Client: This site on the phosphocarrier protein HPr mixes two chemistries: exposed isoleucine and methionine side chains lie beside histidine, arginine and other polar groups. How does a nanobody cover the greasy part without stranding polar atoms away from water?

The target is: MKTVEYTIQDPVGIHARPASKLVQALSKFKSKIILEFDGKTANAKSIINLMSLGVTGGSKVTFKIEGEDEEELSNSILQILGDFGL

The starting nanobody is: QVQLQESGGGLVQPGGSLRLSCAASGFNDNTLVMSWVRQAPGEGREWVSSIFIENDAAYYDDSVKGRFTIARDNVKNTLYLLMDSLKSDDTAVYYCTTLSEGYDGRPGKLVWGQGTQVTVSS

Modelled complex:
């Protein structure tokens, strides 16, 4: 299992259009991806779960990644987030 | 504003099939994703499937993959969930949802239907 912390750069937080791009990008990986924020968790491959977390701008979040491609994703996830302006 | 109305739920035996429908009105260019979400008694809401409007890409929770199919008819503005090989664990109220890009600094707008009951019991 890989754990990646990230501080959300978008002042609105995780909002719908970047989140939909993120979900589609993460869905290409076989690993289970859990996002934790403020004691709550979400399946990062579910747009509904992700949006329900209510992540605000400047918030620290934690990705927990577990699966056969966890190393590849853990090395890429910050770039993926940056590419969508998160 | 988007309005959603589900139908097609019912009582079915394990191994059976159902087709859920969600009639949608008030779609606009900001609608990004339509989804099915379910809630069993005493449980939280559980994402089932989503279809992305821009490319019709469909995604499923692992618990329903291979058994459920999400589809939409953009002429009728109707979302479908084709449910096969139903199990008792699939018993829930099924909600149709839409997610649209938000205005005025809001992160997004999520609209829910009223839900339709699916009961899988012998």
């Amino acid at each position: 299992m890989k754990t990646v912390e990230y501080t959300i750069q978008d002042p609105v937080g995780i909002h719908a259009r970047p989140a939909s791009k993120l979900v589609q990008a993460l869905s290409k990986f076989k690993s289970k991806i859990i996002l934790e924020f403020d004691g709550k968790t979400a399946n990062a491959k579910s747009i509904i779960n992700l949006m329900s977390l209510g992540v605000t701008g400047g918030s620290k979040v934690t990705f927990k990644i577990e699966g056969e491609d966890e190393e590849e994703l853990s090395n890429s996830i910050l770039q993926i987030l940056g590419d969508f302006g998160l | 504003q988007v309005q959603l109305q589900e139908s097609g739920g019912g009582l079915v035996q394990p191994g059976g099939s159902l087709r859920l429908s969600c009639a949608a009105s008030g779609f606009n260019d900001n609608t990004l994703v339509m989804s099915w979400v379910r809630q069993a008694p005493g449980e939280g809401r559980e994402w089932v499937s989503s279809i992305f409007i821009e490319n019709d890409a469909a995604y499923y929770d692992d618990s329903v993959k291979g058994r459920f199919t999400i589809a939409r008819d953009n002429v009728k503005n109707t979302l479908y969930l084709l449910m096969d090989s139903l199990k008792s664990d699939d018993t829930a109220v099924y909600y149709c949802t839409t997610l649209s890009e938000g205005y005025d600094g809001r992160p997004g707008k999520l609209v829910w239907g009223q839900g339709t009951q699916v009961t899988v019991s012998s």

Consultant: All structures and outcomes here are model predictions, not laboratory measurements. Numbering is sequential along each chain, with no antibody scheme. At the start, binder Val33, Ser35, Val37, Trp47 and Leu99 cover the target's hydrophobic Ile47, Ile48 and Met51. The CDR2 loop meets the target helix from Ser20 to Ser27, while CDR1 and CDR3 approach target His15, Ala16 and Arg17.

Client: What do L32W in CDR1 and E101D in CDR3 do?

Consultant: The mutant is predicted to bind far worse than the start, which remains the incumbent, our best so far. Binder Leu32 rests against target Ala16 and Arg17, and binder Glu101 against that arginine. The mutant has no reliable placement, so crowding by tryptophan is only a guess.

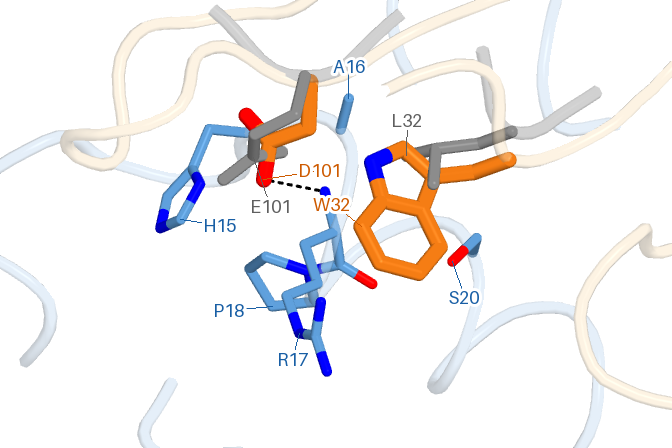
Replacements E101D and L32W near target His15, Ala16 and Arg17, with old side chains gray, new ones orange and target residues blue. Only one of the repeated predictions is pictured each time, with dashes for its possible hydrogen bonds; some don't hold up in repeat predictions, and the text doesn't count them.

Client: And S50D and F52Y in CDR2, with L99W in CDR3?

Consultant: A large predicted loss. Binder Asp50 gains hydrogen bonds to target Ser46 and the Ile47 backbone, and Tyr52 trades target Val23 for Ile47. But where Leu99 touches target Ala16, Ile47 and Met51, tryptophan keeps only Met51. The nanobody shifts, suggesting a poor fit despite the new bonds.

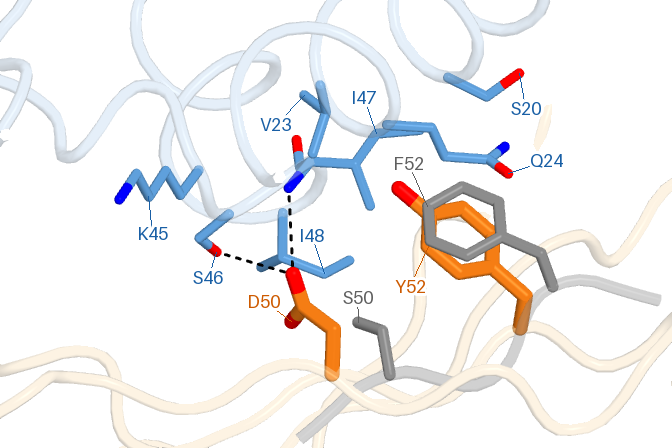
F52Y and S50D with target Ser20, Gln24, Ser46 and Ile47.

Client: What about F52I, N55Q and L99D?

Consultant: This mutant is far less likely to bind, by the model, and cannot be placed with confidence. The replacements remove the ring lying on the target helix, lengthen a hydrogen-bond partner of target Gln24, and put a charge where leucine meets hydrophobic surface. Burying that charge would plausibly be costly.

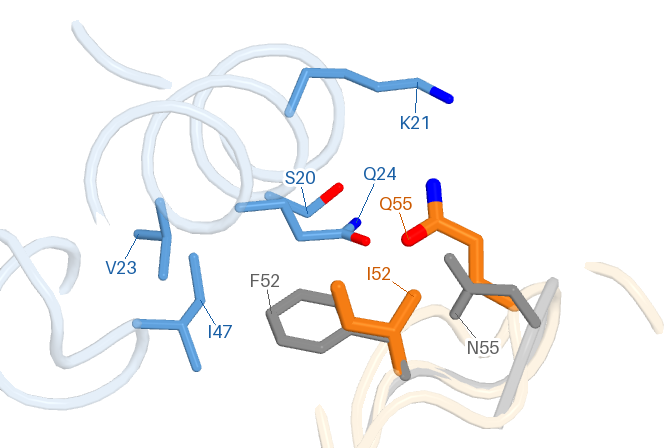
F52I and N55Q laid onto the earlier design's pose, near target Ser20, Val23 and Gln24.

Client: How do E54Q in CDR2 and G105W in CDR3 fare?

Consultant: The pair underperforms in silico. Binder Glu54 has a salt bridge to target Lys21 and a hydrogen bond to Gln24, and neutral glutamine keeps neither. Trp105 leans on target Val12, which glycine only grazes, but that apparently does not compensate.

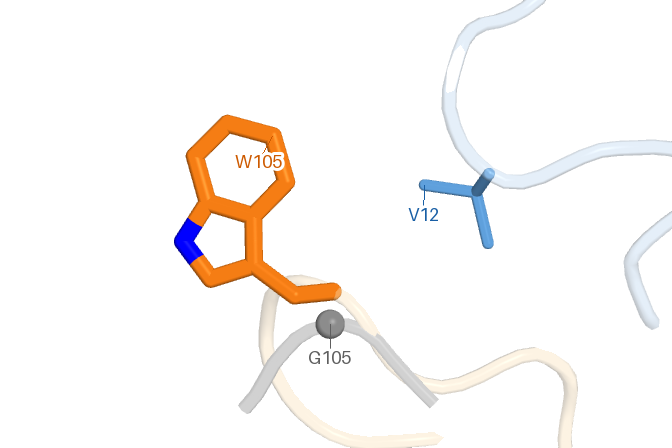
G105W beside target Val12.

Client: Suppose the replacements are L32Y and S50T?

Consultant: Predicted binding is far worse, with no dependable pose. Binder Ser50 hardly reaches target Ile47, whereas Leu32 lies against target Ala16 and Arg17. An aromatic ring may again be too bulky there, though threonine could contribute.

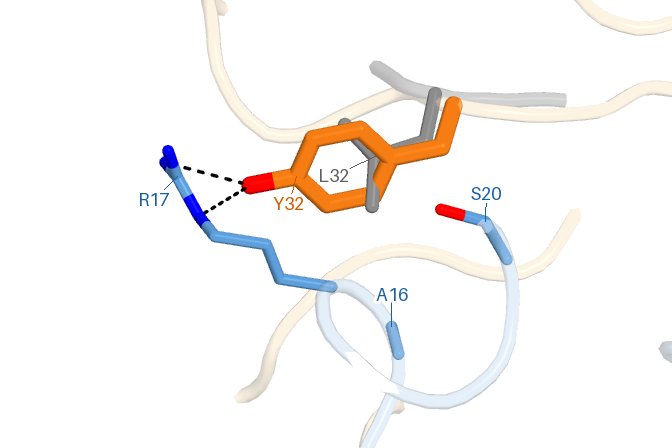
L32Y with target Ala16, Arg17 and Ser20.

Client: What happens with P107Y and L110I, both in CDR3?

Consultant: This mutant is predicted to bind better and becomes the incumbent. Binder Tyr107 keeps proline's contact with target His15 and its backbone bond to Ala16. It adds hydrogen bonds to the target backbone at Ile14, Met51, Gly54 and Val55, and packs against Ile14, Met51 and Gly54. A ring tipped with a hydroxyl seems suited to such mixed surface. Ile110 settles on target Ile48, which leucine only brushes, and binder Trp112 takes over from Trp47 there. Either replacement could carry the gain.

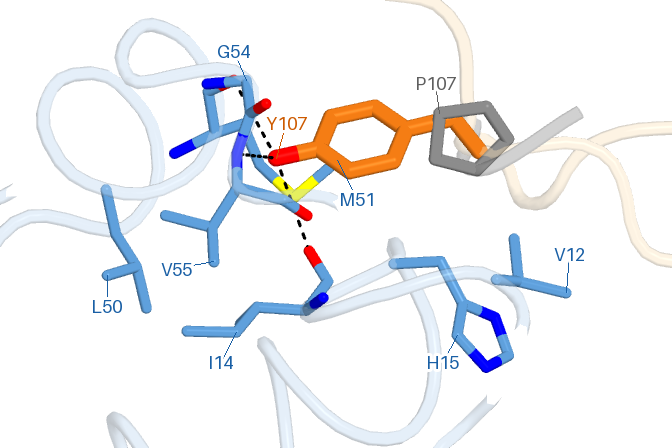
P107Y among target Ile14, His15, Met51, Gly54 and Val55.

Client: From there, what about L32V and I110F?

Consultant: That is a predicted loss. The shorter binder Val32 keeps target Arg17 but lets go of Ala16. Phe110 reaches target Met51 as well as Ile48, while binder Trp47 replaces Trp112 against that isoleucine. The contacts do not single out a cause.

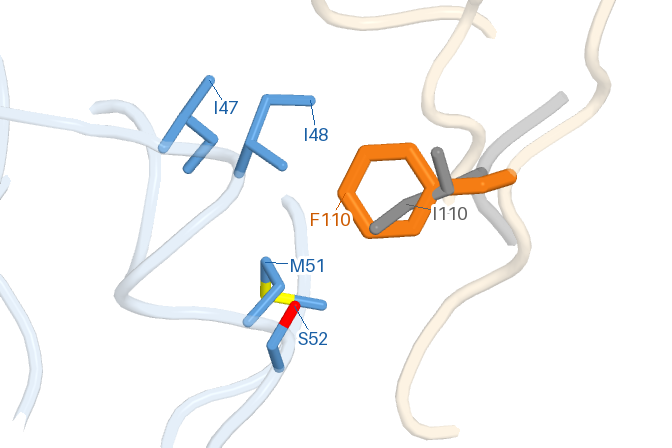
I110F near target Ile48 and Met51.

Client: And L32N with F52Y?

Consultant: The mutant is less likely to bind, by the model. Binder Asn32 exchanges packing on target Ala16 and Arg17 for a hydrogen bond to Ser20. Tyr52 again leaves target Val23 for Ile47, and binder Glu54 loses its bond to target Gln24. The new polar contact may not repay the lost packing.

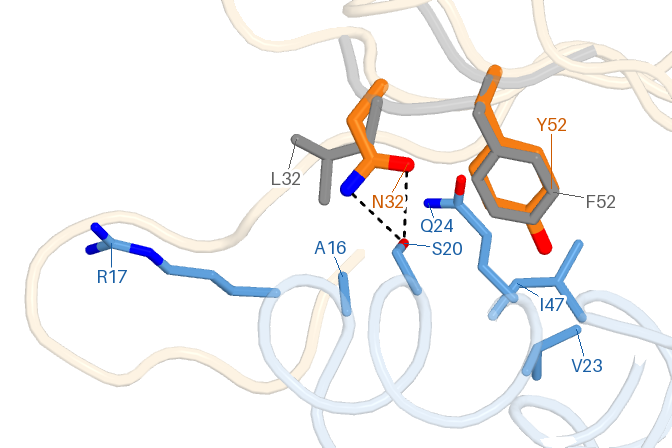
F52Y and L32N with target Ala16, Arg17, Ser20, Val23 and Gln24.

Client: How do T97Y and I110S in CDR3 compare?

Consultant: They come out about level in silico, so the incumbent stays. Binder Ser110 gives up target Ile48, but Tyr97 now covers it, where threonine scarcely reaches. One contact may substitute for the other. Binder Tyr107 also loses its bonds to target Met51 and Gly54 while gaining packing on Val55.

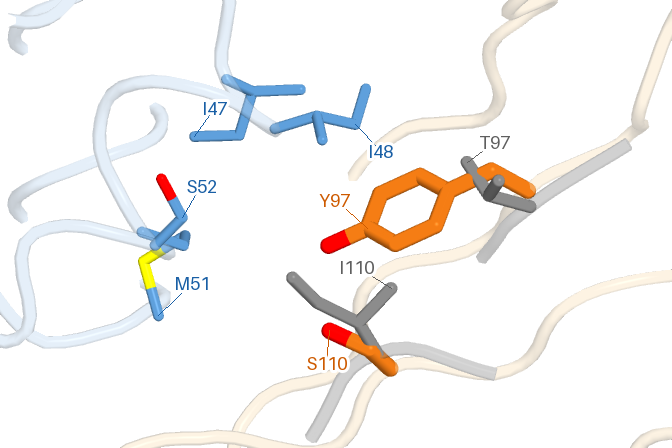
I110S and T97Y around target Ile47, Ile48 and Met51.

Client: What of V33I in CDR1, with R106L and I110Q in CDR3?

Consultant: This mutant underperforms badly in silico. Binder Ile33 adds target Ser20 to valine's Ile47 contact, and position 106 stays marginal. Polar Gln110 largely withdraws from target Ile48, this time with no substitute, and binder Tyr107 loses its bonds to target Met51 and Gly54. Crowding at 33 and poorer cover of the target's Ile48 are both plausible causes.

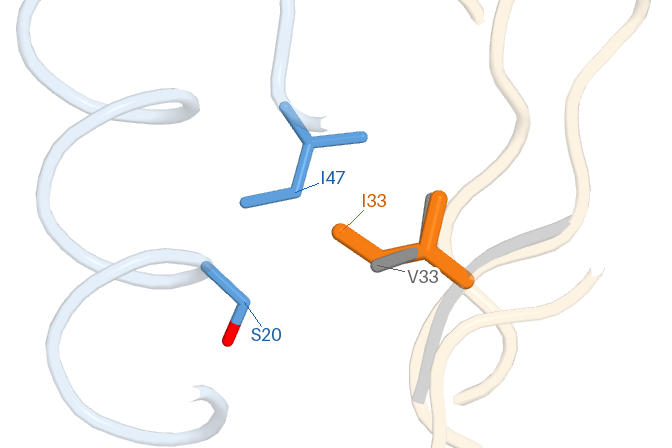
V33I beside target Ser20 and Ile47.

Client: And F52W and N55Y, plus S100Y in CDR3?

Consultant: The combination is predicted to bind worse. Binder Trp52 keeps phenylalanine's contacts and bonds to the target Ser20 backbone, while position 100 remains peripheral. However, Tyr55 drops asparagine's bond to target Gln24, and binder Glu54 loses target Lys21 and Gln24. Larger rings may disturb CDR2's polar contacts.

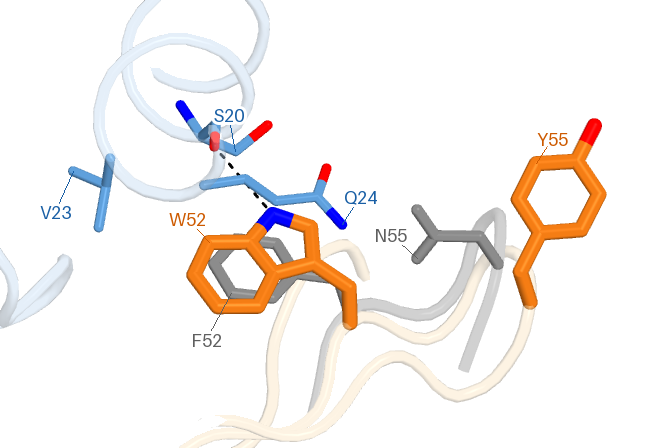
F52W and N55Y with target Ser20, Val23 and Gln24.

Client: What follows from F52H, T97N and Y107S?

Consultant: A predicted loss. Binder His52 hydrogen-bonds to target Ser20 and Gln24 but leaves Val23, and Asn97 gains contact with target Ile48. Ser107 retains only target His15 and the Ala16 backbone bond. Serine has a hydroxyl too, but presumably lacks tyrosine's reach.

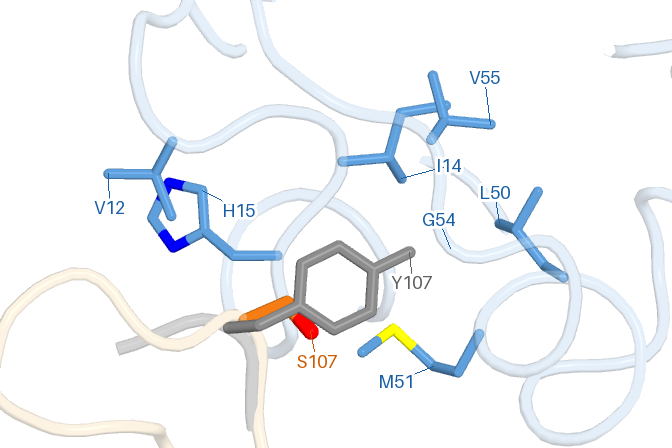
Y107S among target Ile14, His15, Met51 and Gly54.

Client: How about L32V, Y107R and G108S?

Consultant: Predicted binding is about unchanged, and the incumbent stays. Binder Arg107 holds none of tyrosine's contacts steadily, but neighbouring Ser108 packs against target Ala16 and bonds to its backbone, where glycine makes only glancing contact. That may offset the loss. Val32 keeps both target Ala16 and Arg17 here, so valine seems tolerable in some settings.

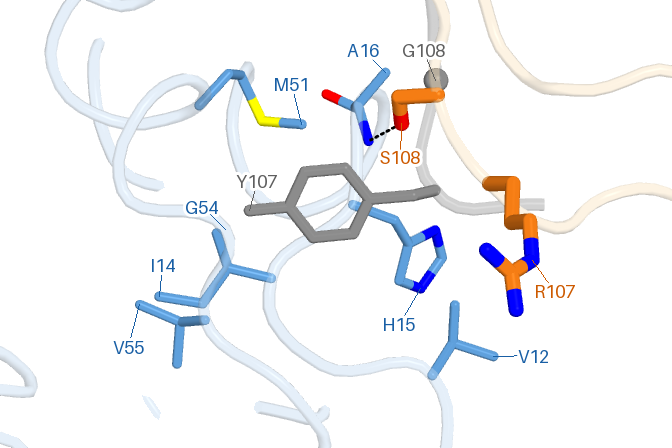
Y107R and G108S near target His15, Ala16 and Met51.

Client: What do Y103R, G105T and G108S do together in CDR3?

Consultant: The mutant outperforms the incumbent in silico, and all three carry forward. Binder Ser108 again bonds to the target Ala16 backbone, while Thr105 has no lasting contact. Arg103, unlike tyrosine, touches target Arg17, despite their like charges. Binder Asn30 and Glu101 gain hydrogen bonds to target Arg17 and His15 respectively, although binder Tyr107 loses target Ile14 and His15. The benefit may come from a rearranged polar network.

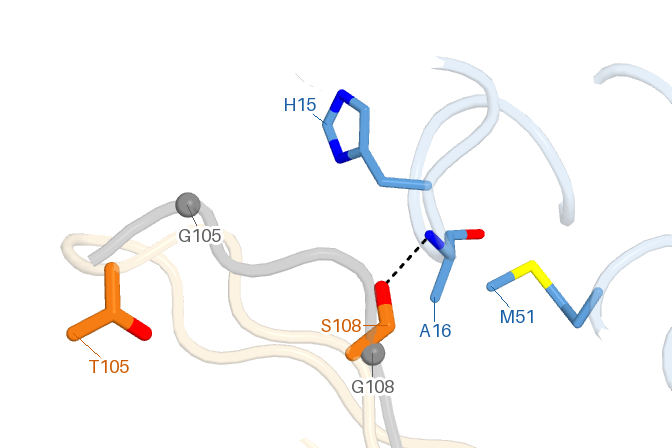
G108S and G105T with target His15, Ala16 and Met51.

Client: And L32F with Y59Q in CDR2 and R106K?

Consultant: By the model, that mutant is much less likely to bind. Binder Phe32 loses target Arg17, as do hydrogen bonds from binder Asn30 and Glu101. Gln59 swaps tyrosine's packing on target Gln24 and Ser27 for a bond to Ser27. Lys106 keeps target Val12 but loses His15. Several parts of the interface seem to loosen together.

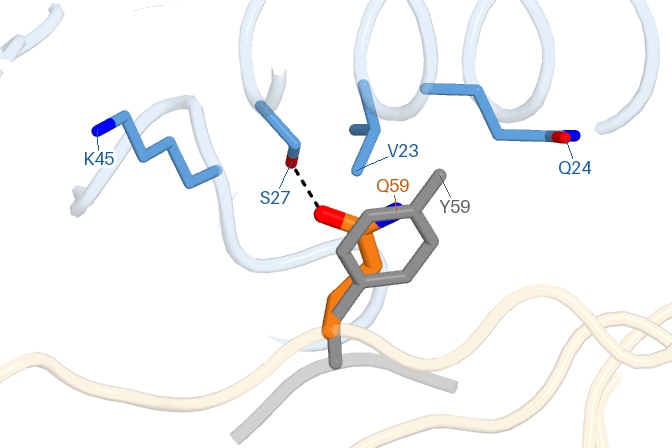
Y59Q near target Gln24 and Ser27.

Client: What about V33A with G102D in CDR3?

Consultant: A predicted gain, making this the incumbent. The contacts do not explain it: binder Ala33 retreats from target Ile47, and Asp102, replacing a glycine that skims target Arg17, has no stable partner. Relief of crowding, or longer-range attraction to that arginine, is conceivable.

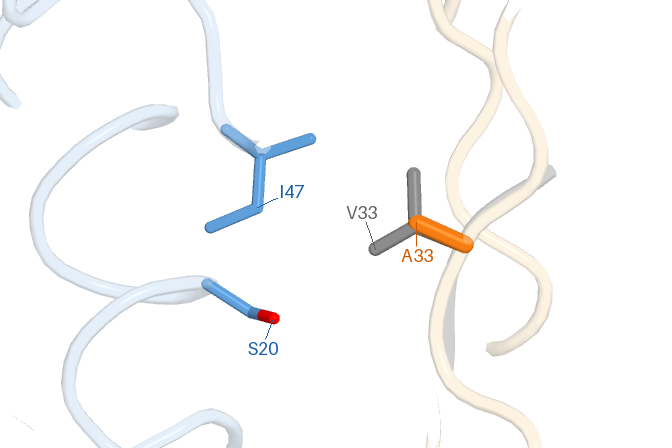
V33A beside target Ser20 and Ile47.

Client: How do N30S in CDR1 and L99F fare?

Consultant: This mutant is predicted to bind far worse. The shorter binder Ser30 loses asparagine's bond to target Arg17. Phe99 touches the same residues as leucine, but binder Ser35 loses target Ile48, and binder Glu101 loses packing on target His15 and a bond to the Ala16 backbone. The ring may wedge the surfaces apart, though the missing asparagine could matter as much.

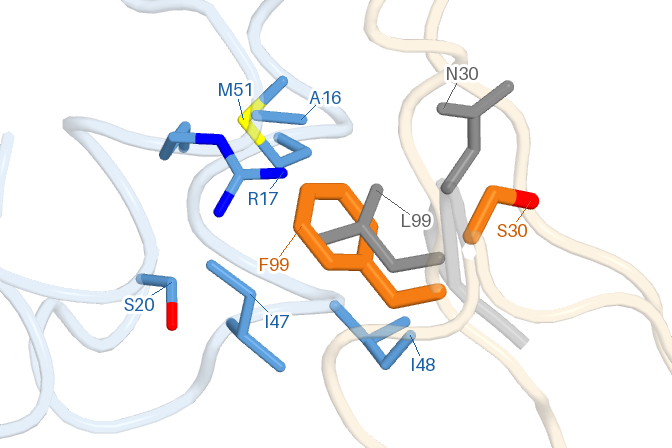
L99F and N30S with target Ala16, Arg17, Ile47 and Met51.

Client: Which design is best overall?

Consultant: The incumbent carrying V33A, G102D, Y103R, G105T, P107Y, G108S and L110I. It is predicted to bind far better than the start, with a confidently modelled interface.

Its sequence is: QVQLQESGGGLVQPGGSLRLSCAASGFNDNTLAMSWVRQAPGEGREWVSSIFIENDAAYYDDSVKGRFTIARDNVKNTLYLLMDSLKSDDTAVYYCTTLSEDRDTRYSKIVWGQGTQVTVSS

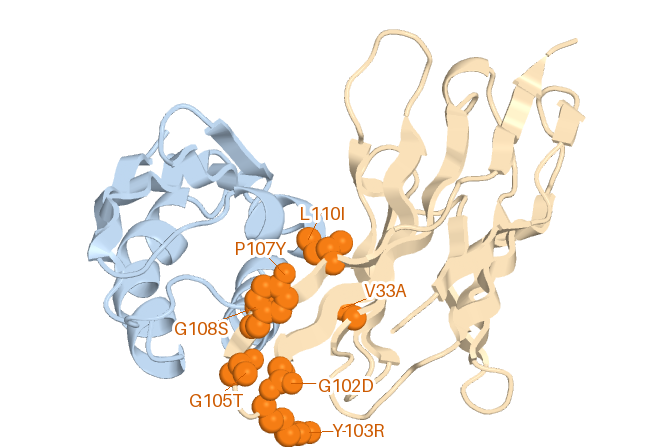
The final complex, with the target pale blue, the binder pale orange and side chains that differ from the start as orange spheres.

Client: So what does this target want from a binder?

Consultant: Replacements always come in groups here, so individual preferences are inferences. The predictions favor close-fitting cover of target Ile47, Ile48 and Met51, supplied by binder Leu99 and Ile110 with Ser35, Val37 and Trp112. Along the target helix around Gln24, they favor binder Phe52 and Tyr59 for packing and Asn55 for hydrogen bonding.

Around target His15, Ala16 and Arg17, they favor a modest aliphatic side chain at binder position 32, hydrogen bonds from Asn30 and Ser108, and an acidic Glu101, which finally forms a salt bridge with the target arginine. Binder Tyr107 and Ala33 arrive with gains, but neither is a steady contact in the final model, and the tyrosine appears replaceable.

The predictions disfavor mutants with aromatic rings at binder position 32, bulk or charge at 99, substitutes for Phe52, or a polar residue at 110 without fresh cover for target Ile48. Extra hydrogen bonds often accompany predicted losses when existing packing suffers, so the favored approach is to add them while preserving the hydrophobic fit.